A protein surface with few large hydrophobic side chains poses a chemical problem: a binder must make do with small nonpolar groups, exposed backbone and charges that are already comfortable in water. The site on translation initiation factor IF-1 from Acidobacteriota was such a surface, made of short stretches of strand flanked by polar, glycine-containing loops.

The target sequence was: MMEEAAGLPGTIVELLPRRLFRVALDSRQGGSVVAHMTDSVRRNFVRLIEGDRVLVKLSLYDVTKGRIIGRITE

The starting binder was this nanobody: QVQLVESGGALVQPGGSLRLSCAASGFKLSKRYMRWYRQAPGKEREWVAGMLGSKGVTSYEDSVKGRFTISRDDARNTVYLQMNSLKPEDTAVYYCNVFQEENYWGQGTQVTVSS

In silico complex, binder last:
């Protein structure tokens, strides 16, 4: 998986209402974002739970928000 | 106030084992996402392992899977990193981290794997 080209890696730390997720990013600055699944992820019936590893693209308008573009599997 | 104090870093030979400790104060570990990071000389700090919540869901960076184990002692409010089958590329300063709205870091503990 090419995380740098495809998004920022992180871990889901909390499930939020309205199908949102709090994701703690791996980066050395290590912030969190509130993210939703992209249509592609939803269409593939990906189920996300706390502890799942995911790739997130940040919003251009608000870097505390993002889109989950995929799950990082082993 | 939140404080994290790492200990247990040492010089070990390749193939050896070492257990790092991170004593936390100012919050309870059982309600938080705790992580280990490491930083080798001249490199960026990288995520190594994490433990989430009261159920202790764990995850690991690929290069340490099967060799490193994160664990927690809630009574001592301490998180551990058991490192087995150590390699020279594991040489780094290891940092304990707790995530909330901000990141809090310890001062780090040096692990050196060298013959």
């Amino acid at each position: 998986m090419m995380e740098e080209a495809a998004g920022l890696p992180g871990t889901i730390v909390e499930l939020l209402p309205r199908r949102l997720f709090r994701v703690a990013l791996d980066s050395r600055q290590g912030g969190s974002v509130v993210a939703h699944m992209t249509d592609s992820v939803r269409r593939n019936f990906v189920r996300l739970i706390e502890g799942d590893r995911v790739l997130v693209k940040l919003s251009l308008y608000d870097v505390t928000k993002g889109r989950i573009i995929g799950r990082i599997t082993e | 106030q939140v404080q994290l104090v790492e200990s247990g870093g040492a010089l070990v030979q390749p193939g050896g084992s070492l257990r790092l400790s991170c004593a936390a104060s100012g919050f309870k570990l059982s309600k938080r996402y705790m992580r280990w990071y490491r930083q080798a000389p001249g490199k960026e700090r990288e995520w190594v392992a994490g433990m989430l919540g009261s159920k202790g869901v764990t995850s690991y960076e690929d290069s340490v899977k099967g060799r490193f184990t994160i664990s927690r002692d809630d009574a001592r409010n301490t998180v551990y990193l058991q490192m087995n089958s150590l390699k020279p590329e594991d040489t780094a300063v290891y940092y304990c981290n707790v995530f909330q709205e901000e990141n809090y870091w310890g001062q780090g503990t040096q692990v050196t794997v060298s013959s």

All structures and effects described here came from computational prediction, and none was confirmed by experiment. Residues are numbered sequentially along each chain, not by an antibody scheme. Each variant was compared with the baseline, the best design up to that point.

Tyr33Glu with Ser59Asn in the binder was expected to lower affinity for the target sharply. Tyr33, in CDR1, had hydrogen-bonded to the target's Thr11 and rested against Thr11, Val13 and Ala24, while Ser59, in CDR2, had touched the target's Arg53. The variant had no reliable binding mode. A charged glutamate is probably a poor cover for that largely nonpolar patch, although the two changes were not separated.

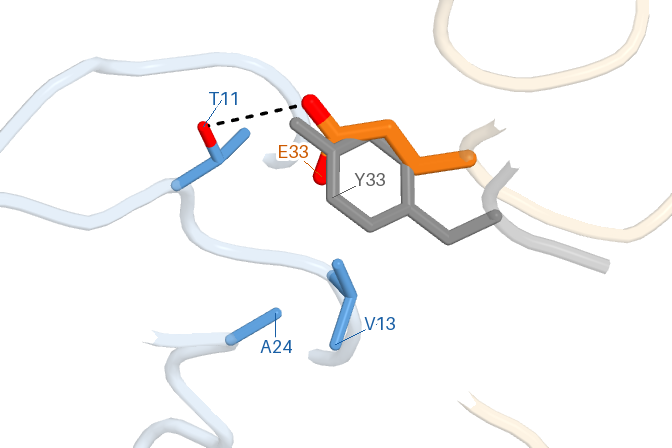
Tyr33Glu is shown near Thr11, Val13 and Ala24, with the old side chain gray, the new one orange and target residues blue. These views use one predicted model apiece and draw its polar contacts as dashes; some don't hold up in repeat predictions, and the text doesn't count them.

The binder with Leu52Thr and Lys55Arg, both in CDR2, was a stronger predicted hit than the baseline. Leu52 had lain against the target's Val13 and Glu50; threonine gave up Val13 but added a hydrogen bond to Glu50. Lys55 had made no lasting contact, whereas arginine leaned on Glu50, hydrogen-bonded to its backbone and also engaged it through its own backbone. Surrounding an acidic residue with hydrogen-bond donors plausibly explained the gain, and both changes were carried forward.

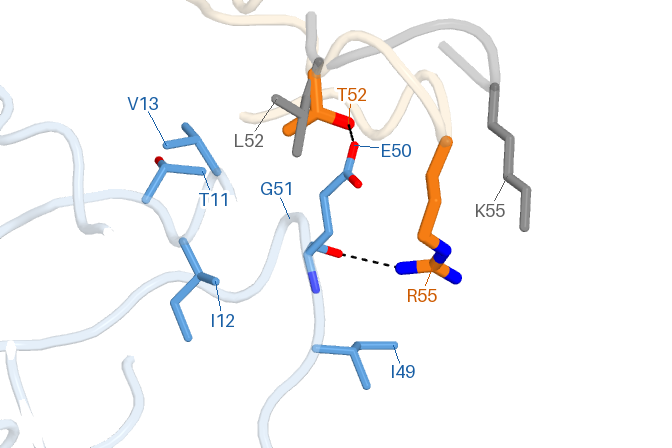
Leu52Thr and Lys55Arg are shown with the target's Val13, Ile49, Glu50 and Gly51.

Next came Gly53Ser with Ser54His in CDR2. Relative to the baseline, predicted affinity was lowered. Gly53 had only grazed the target's Glu50, and serine now formed a backbone hydrogen bond to it, while histidine kept the backbone bond that Ser54 had made. These contacts did not explain the loss, though larger side chains may have strained the loop.

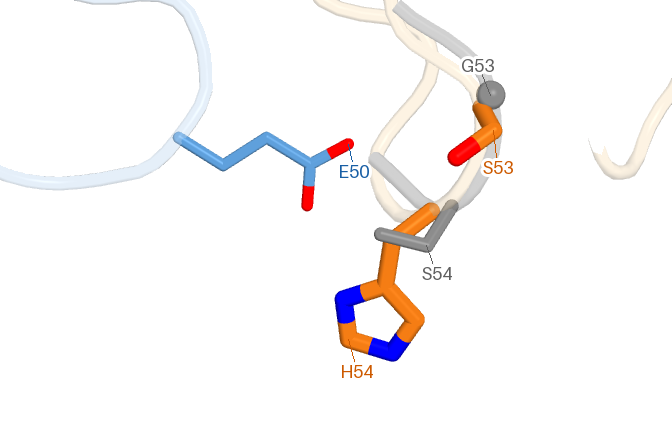
Gly53Ser and Ser54His are shown beside the target's Glu50.

Thr52Arg with Ser54Gly was expected to weaken binding greatly. Both original residues had hydrogen-bonded to the target's Glu50, and without them no dependable complex emerged. Arginine might seem a natural partner for glutamate, but it may have been too long for the space threonine occupied, and glycine may have loosened the loop.

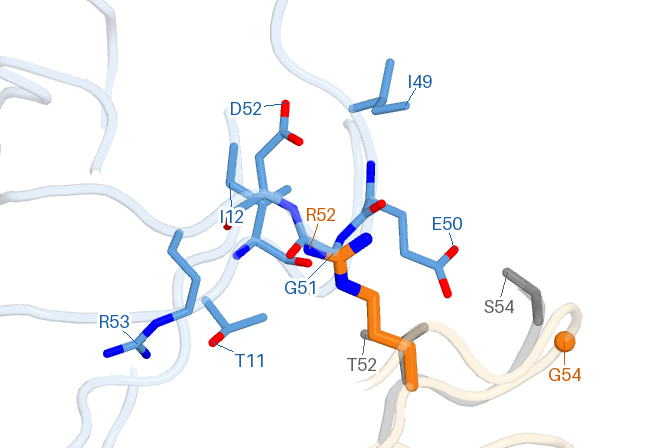
Thr52Arg and Ser54Gly are laid onto the baseline's pose near the target's Ile49, Glu50 and Gly51.

The binder with Tyr33Val and Val57Gln was a far weaker predicted hit. Tyr33 had covered the target's Thr11, Val13 and Ala24, and Val57, in CDR2, had sat against the target's Gly51. The variant could not be placed with confidence. Valine is hydrophobic but lacks tyrosine's reach and hydroxyl, so nonpolar character alone may not suffice at position 33; the longer, polar glutamine could also have contributed.

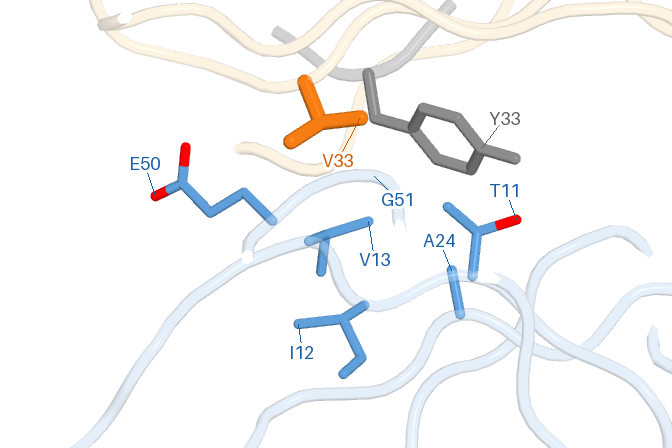
Tyr33Val is shown with the target's Thr11, Val13 and Ala24.

Another variant combined Ser54Thr, Val57Ala and Ser59Ala. Its computed affinity fell below the baseline's. Thr54 preserved the backbone hydrogen bond to the target's Glu50, and Ala59 still touched the target's Arg53. Ala57, however, only brushed the target's Glu50 and Gly51, where valine had fitted against Gly51. Glycine has no side chain to offer, so a partner must reach its backbone, and alanine was probably too short.

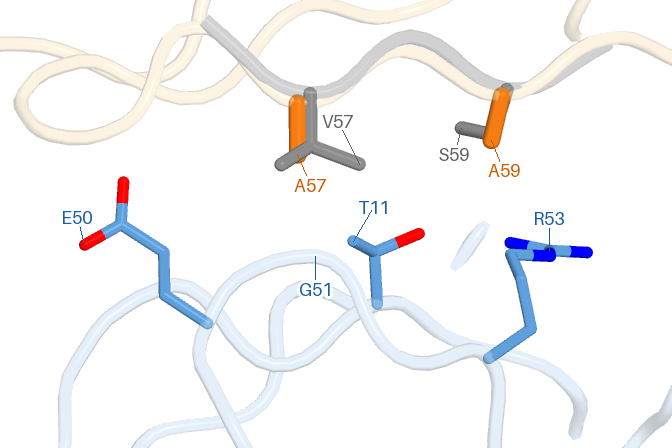
Val57Ala and Ser59Ala are shown with the target's Glu50, Gly51 and Arg53.

Arg35Pro, Ser54Asp and Arg55Asn together were expected to reduce affinity severely. Arg35, in CDR1, had hydrogen-bonded to the backbone of the target's Leu25 and Gly30, while Ser54 and Arg55 had held its Glu50. No credible binding mode remained. Proline cannot donate hydrogen bonds and can distort a strand, and aspartate would bring negative charge close to Glu50, so several causes were plausible.

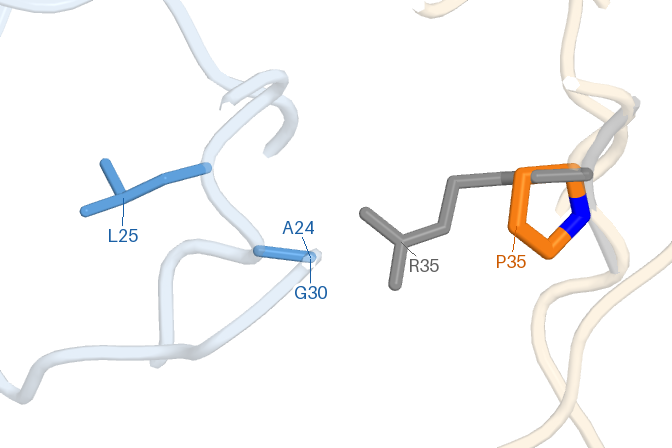
Arg35Pro is laid onto the baseline's pose beside the target's Ala24, Leu25 and Gly30.

The binder with Tyr33Arg, Arg35Glu and Val57Asn was a much weaker hit in the prediction. These changes replaced the ring over the target's Thr11, Val13 and Ala24, the donor to its Leu25 and Gly30 backbone, and the contact with its Gly51. The complex became uncertain. Backbone carbonyls need donors, which glutamate does not supply, and an arginine two positions away evidently did not rescue the variant.

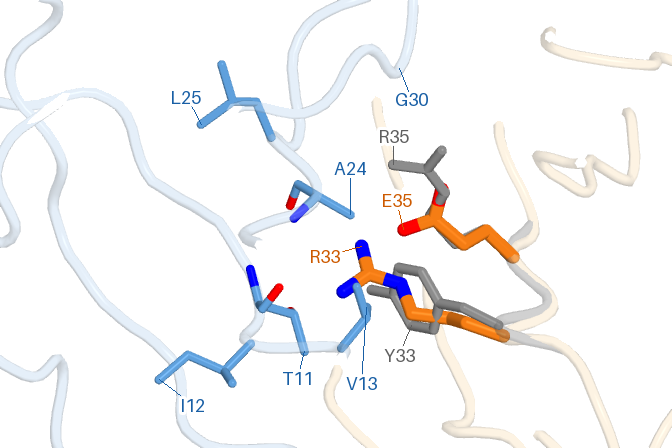
Tyr33Arg and Arg35Glu are laid onto the baseline's pose near the target's Thr11, Val13, Ala24, Leu25 and Gly30.

Leu29Ser in CDR1 was then paired with Phe99Leu in CDR3. Relative to the baseline, predicted affinity was raised. Binder position 29 made no persistent contact with either side chain. Phe99 had merely skimmed the target's Gly30 and Ser32, whereas leucine settled against its Ala24, Gly31 and Ser32. A smaller, more flexible hydrophobic group probably fitted this surface better than a rigid ring, though an indirect effect of the serine could not be excluded. Both changes joined the baseline.

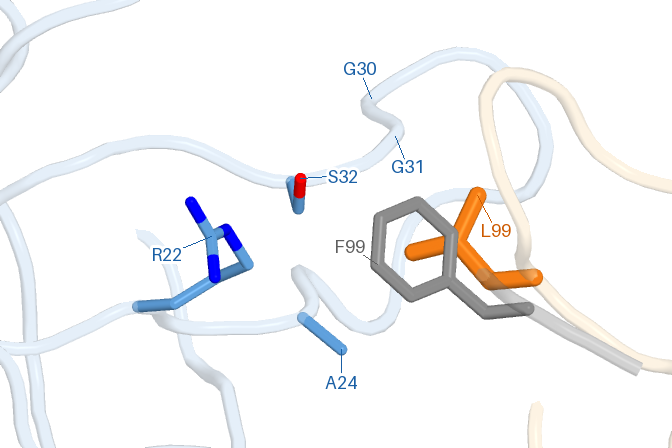
Phe99Leu is shown with the target's Ala24, Gly30, Gly31 and Ser32.

Tyr33Arg, Thr52Pro and Gly53Gln were expected to cut affinity steeply. Tyr33 had been on the target's Thr11, Val13 and Ala24, Thr52 had hydrogen-bonded to its Glu50, and Gly53 had lain just within reach of that glutamate. The variant found no trustworthy orientation. Losing the aromatic ring and the threonine hydroxyl probably disturbed both patches at once.

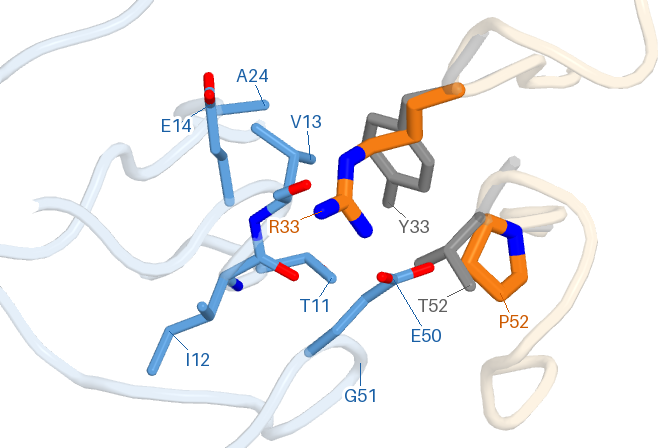
Tyr33Arg and Thr52Pro are laid onto the baseline's pose near the target's Thr11, Val13, Ala24 and Glu50.

The binder with Gly53Lys and Asn103Gln was a weaker predicted hit. Lys53, like glycine, hardly met the target's Glu50, so its charge found no salt bridge there. In CDR3, Asn103 had hydrogen-bonded to the backbone of the target's Arg28; glutamine bonded to the Gln29 backbone instead and touched Gly30. The binder's Arg35 gained contact with that glycine, but its Leu99 left the target's Gly31, and its Arg45 moved off the target's Arg28, losing both packing and a like-charge approach. This mixed exchange offered no clear cause.

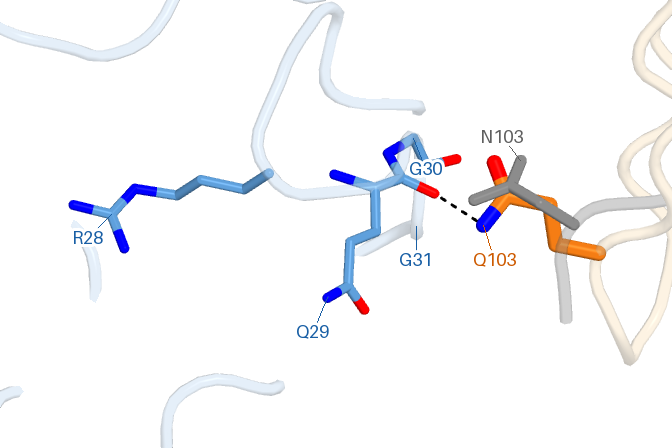
Asn103Gln is shown with the target's Arg28, Gln29, Gly30 and Gly31.

Asn103Gln was also combined with Val57Thr. Predicted affinity was neither clearly raised nor lowered, and the baseline was retained. Threonine, branched like valine and similar in size, kept the contact with the target's Gly51. Gln103 maintained the bond to the target's Arg28 backbone and touched its Gly31, while the binder's Arg55 lost its bond to the Glu50 backbone. Glutamine thus seemed tolerable, which pointed tentatively to Gly53Lys as the liability in the previous variant.

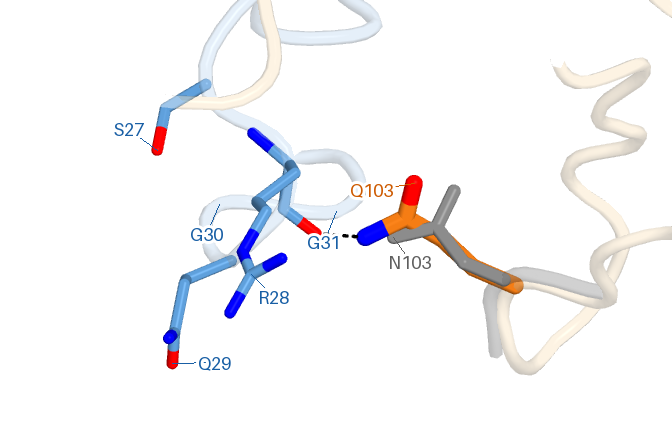
Asn103Gln is shown with the target's loop from Ser27 to Gly31.

Ser30Gly and Arg32Lys in CDR1, with Gly56Leu in CDR2, were expected to raise affinity. Neither CDR1 position held the target before or after, and Leu56, like glycine, only grazed its Glu50. The differences lay elsewhere. The binder's Arg35 gained packing and a backbone hydrogen bond at the target's Gly30, and its framework Tyr37 gained a bond to the target's Ser27 backbone. The binder's Arg45 no longer brought its charge near the target's Arg28, while Leu99 lost the target's Gly31 and Ser32. The changes may have shifted how the nanobody sat, but none could be credited individually. All three were kept.

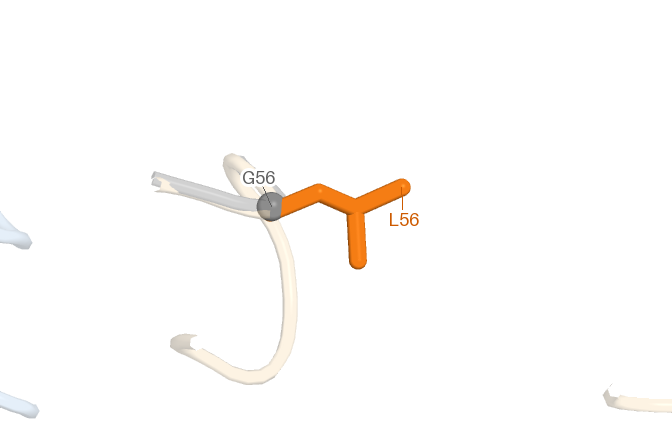
Gly56Leu is shown with no target residue close enough to be drawn.

The binder with Thr52Arg and Arg55Asn was a far weaker predicted hit. Both original side chains had packed against the target's Glu50 within a network of hydrogen bonds, and the variant had no convincing binding mode. The loop still carried an arginine, which suggested that the placement of its donors mattered more than its net charge.

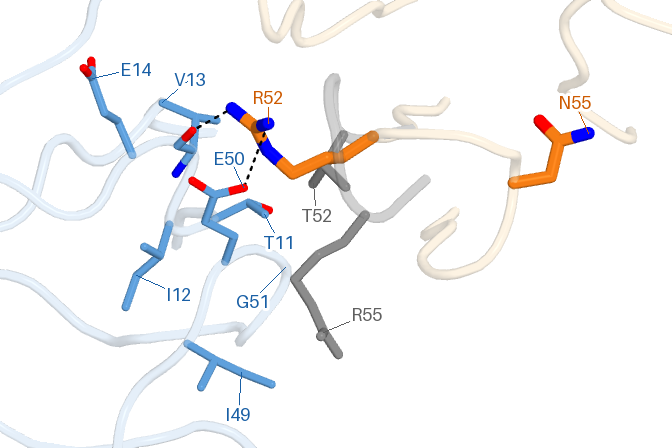
Thr52Arg and Arg55Asn are shown with the target's Val13, Ile49, Glu50 and Gly51.

A further variant carried Arg35Ile, Thr52Ile and Asn103Leu. Its computed affinity was greatly lowered. Arg35 had hydrogen-bonded to the target's Leu25 and Gly30 backbone, Thr52 to its Glu50, and Asn103 by now to its Gln29 and Gly30 backbone. No well-defined complex was obtained. Hydrocarbon side chains would cover these polar groups without replacing their bonds to water, a likely penalty.

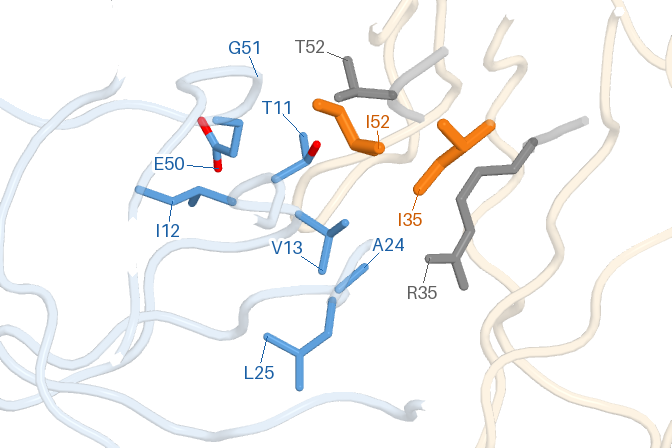
Arg35Ile and Thr52Ile are shown with the target's Val13, Ala24, Leu25 and Glu50.

Tyr33Thr, Arg35Met and Ser54Arg were expected to lower affinity drastically. The original residues had engaged the target's Thr11 patch, its Leu25 and Gly30 backbone, and its Glu50, respectively, and the variant's placement was unreliable. Threonine keeps a hydroxyl without tyrosine's ring, and methionine keeps much of arginine's length without its donors, so these partial resemblances were probably insufficient.

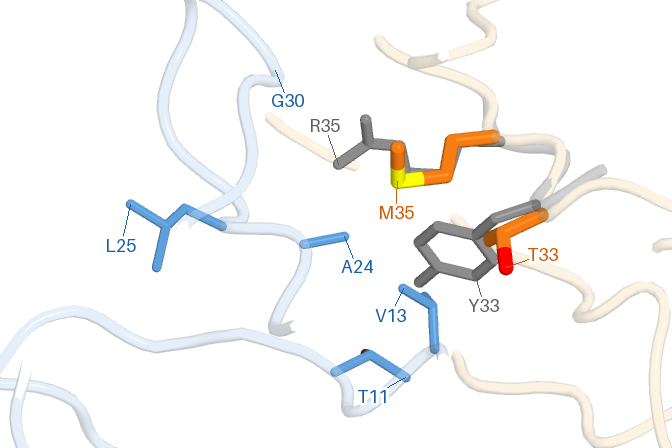
Tyr33Thr and Arg35Met are laid onto the baseline's pose near the target's Thr11, Val13, Ala24, Leu25 and Gly30.

The best design overall carried Leu29Ser, Ser30Gly, Arg32Lys, Leu52Thr, Lys55Arg, Gly56Leu and Phe99Leu. It had a confidently modelled interface and was predicted to bind far better than the starting nanobody.

Its sequence was: QVQLVESGGALVQPGGSLRLSCAASGFKSGKKYMRWYRQAPGKEREWVAGMTGSRLVTSYEDSVKGRFTISRDDARNTVYLQMNSLKPEDTAVYYCNVLQEENYWGQGTQVTVSS

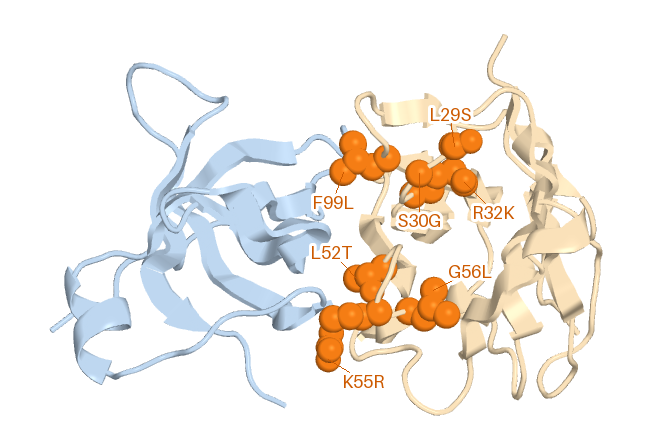
The final complex is shown with the target pale blue, the binder pale orange and the side chains that differ from the start as orange spheres.

For this target, the predictions favored a hydroxyl-bearing aromatic ring at binder position 33, over the target's Thr11, Val13 and Ala24, and a long donor, Arg35, reaching the target's Leu25 and Gly30 backbone. Every variant that replaced either fared far worse, though always alongside other changes. Around the target's Glu50 they favored Thr52 and Arg55, with small Gly53 and Ser54 contributing backbone hydrogen bonds. Elsewhere, the binder was best served by a compact branched residue at 57 against the target's Gly51, leucine at 99 against its Ala24, and an amide at 103 along its Arg28 to Gly30 backbone.

The unchanged framework also carried part of the final interface. The binder's Tyr37 and Trp47 lay against the target's Asp26, and its Glu44 and Lys65 formed salt bridges with the target's Arg28 and Glu74, respectively. The predictions argued against giving up the ring at 33, replacing backbone-facing donors with acidic or nonpolar groups, enlarging positions 53 and 54, and adding positive charge merely because a glutamate was nearby.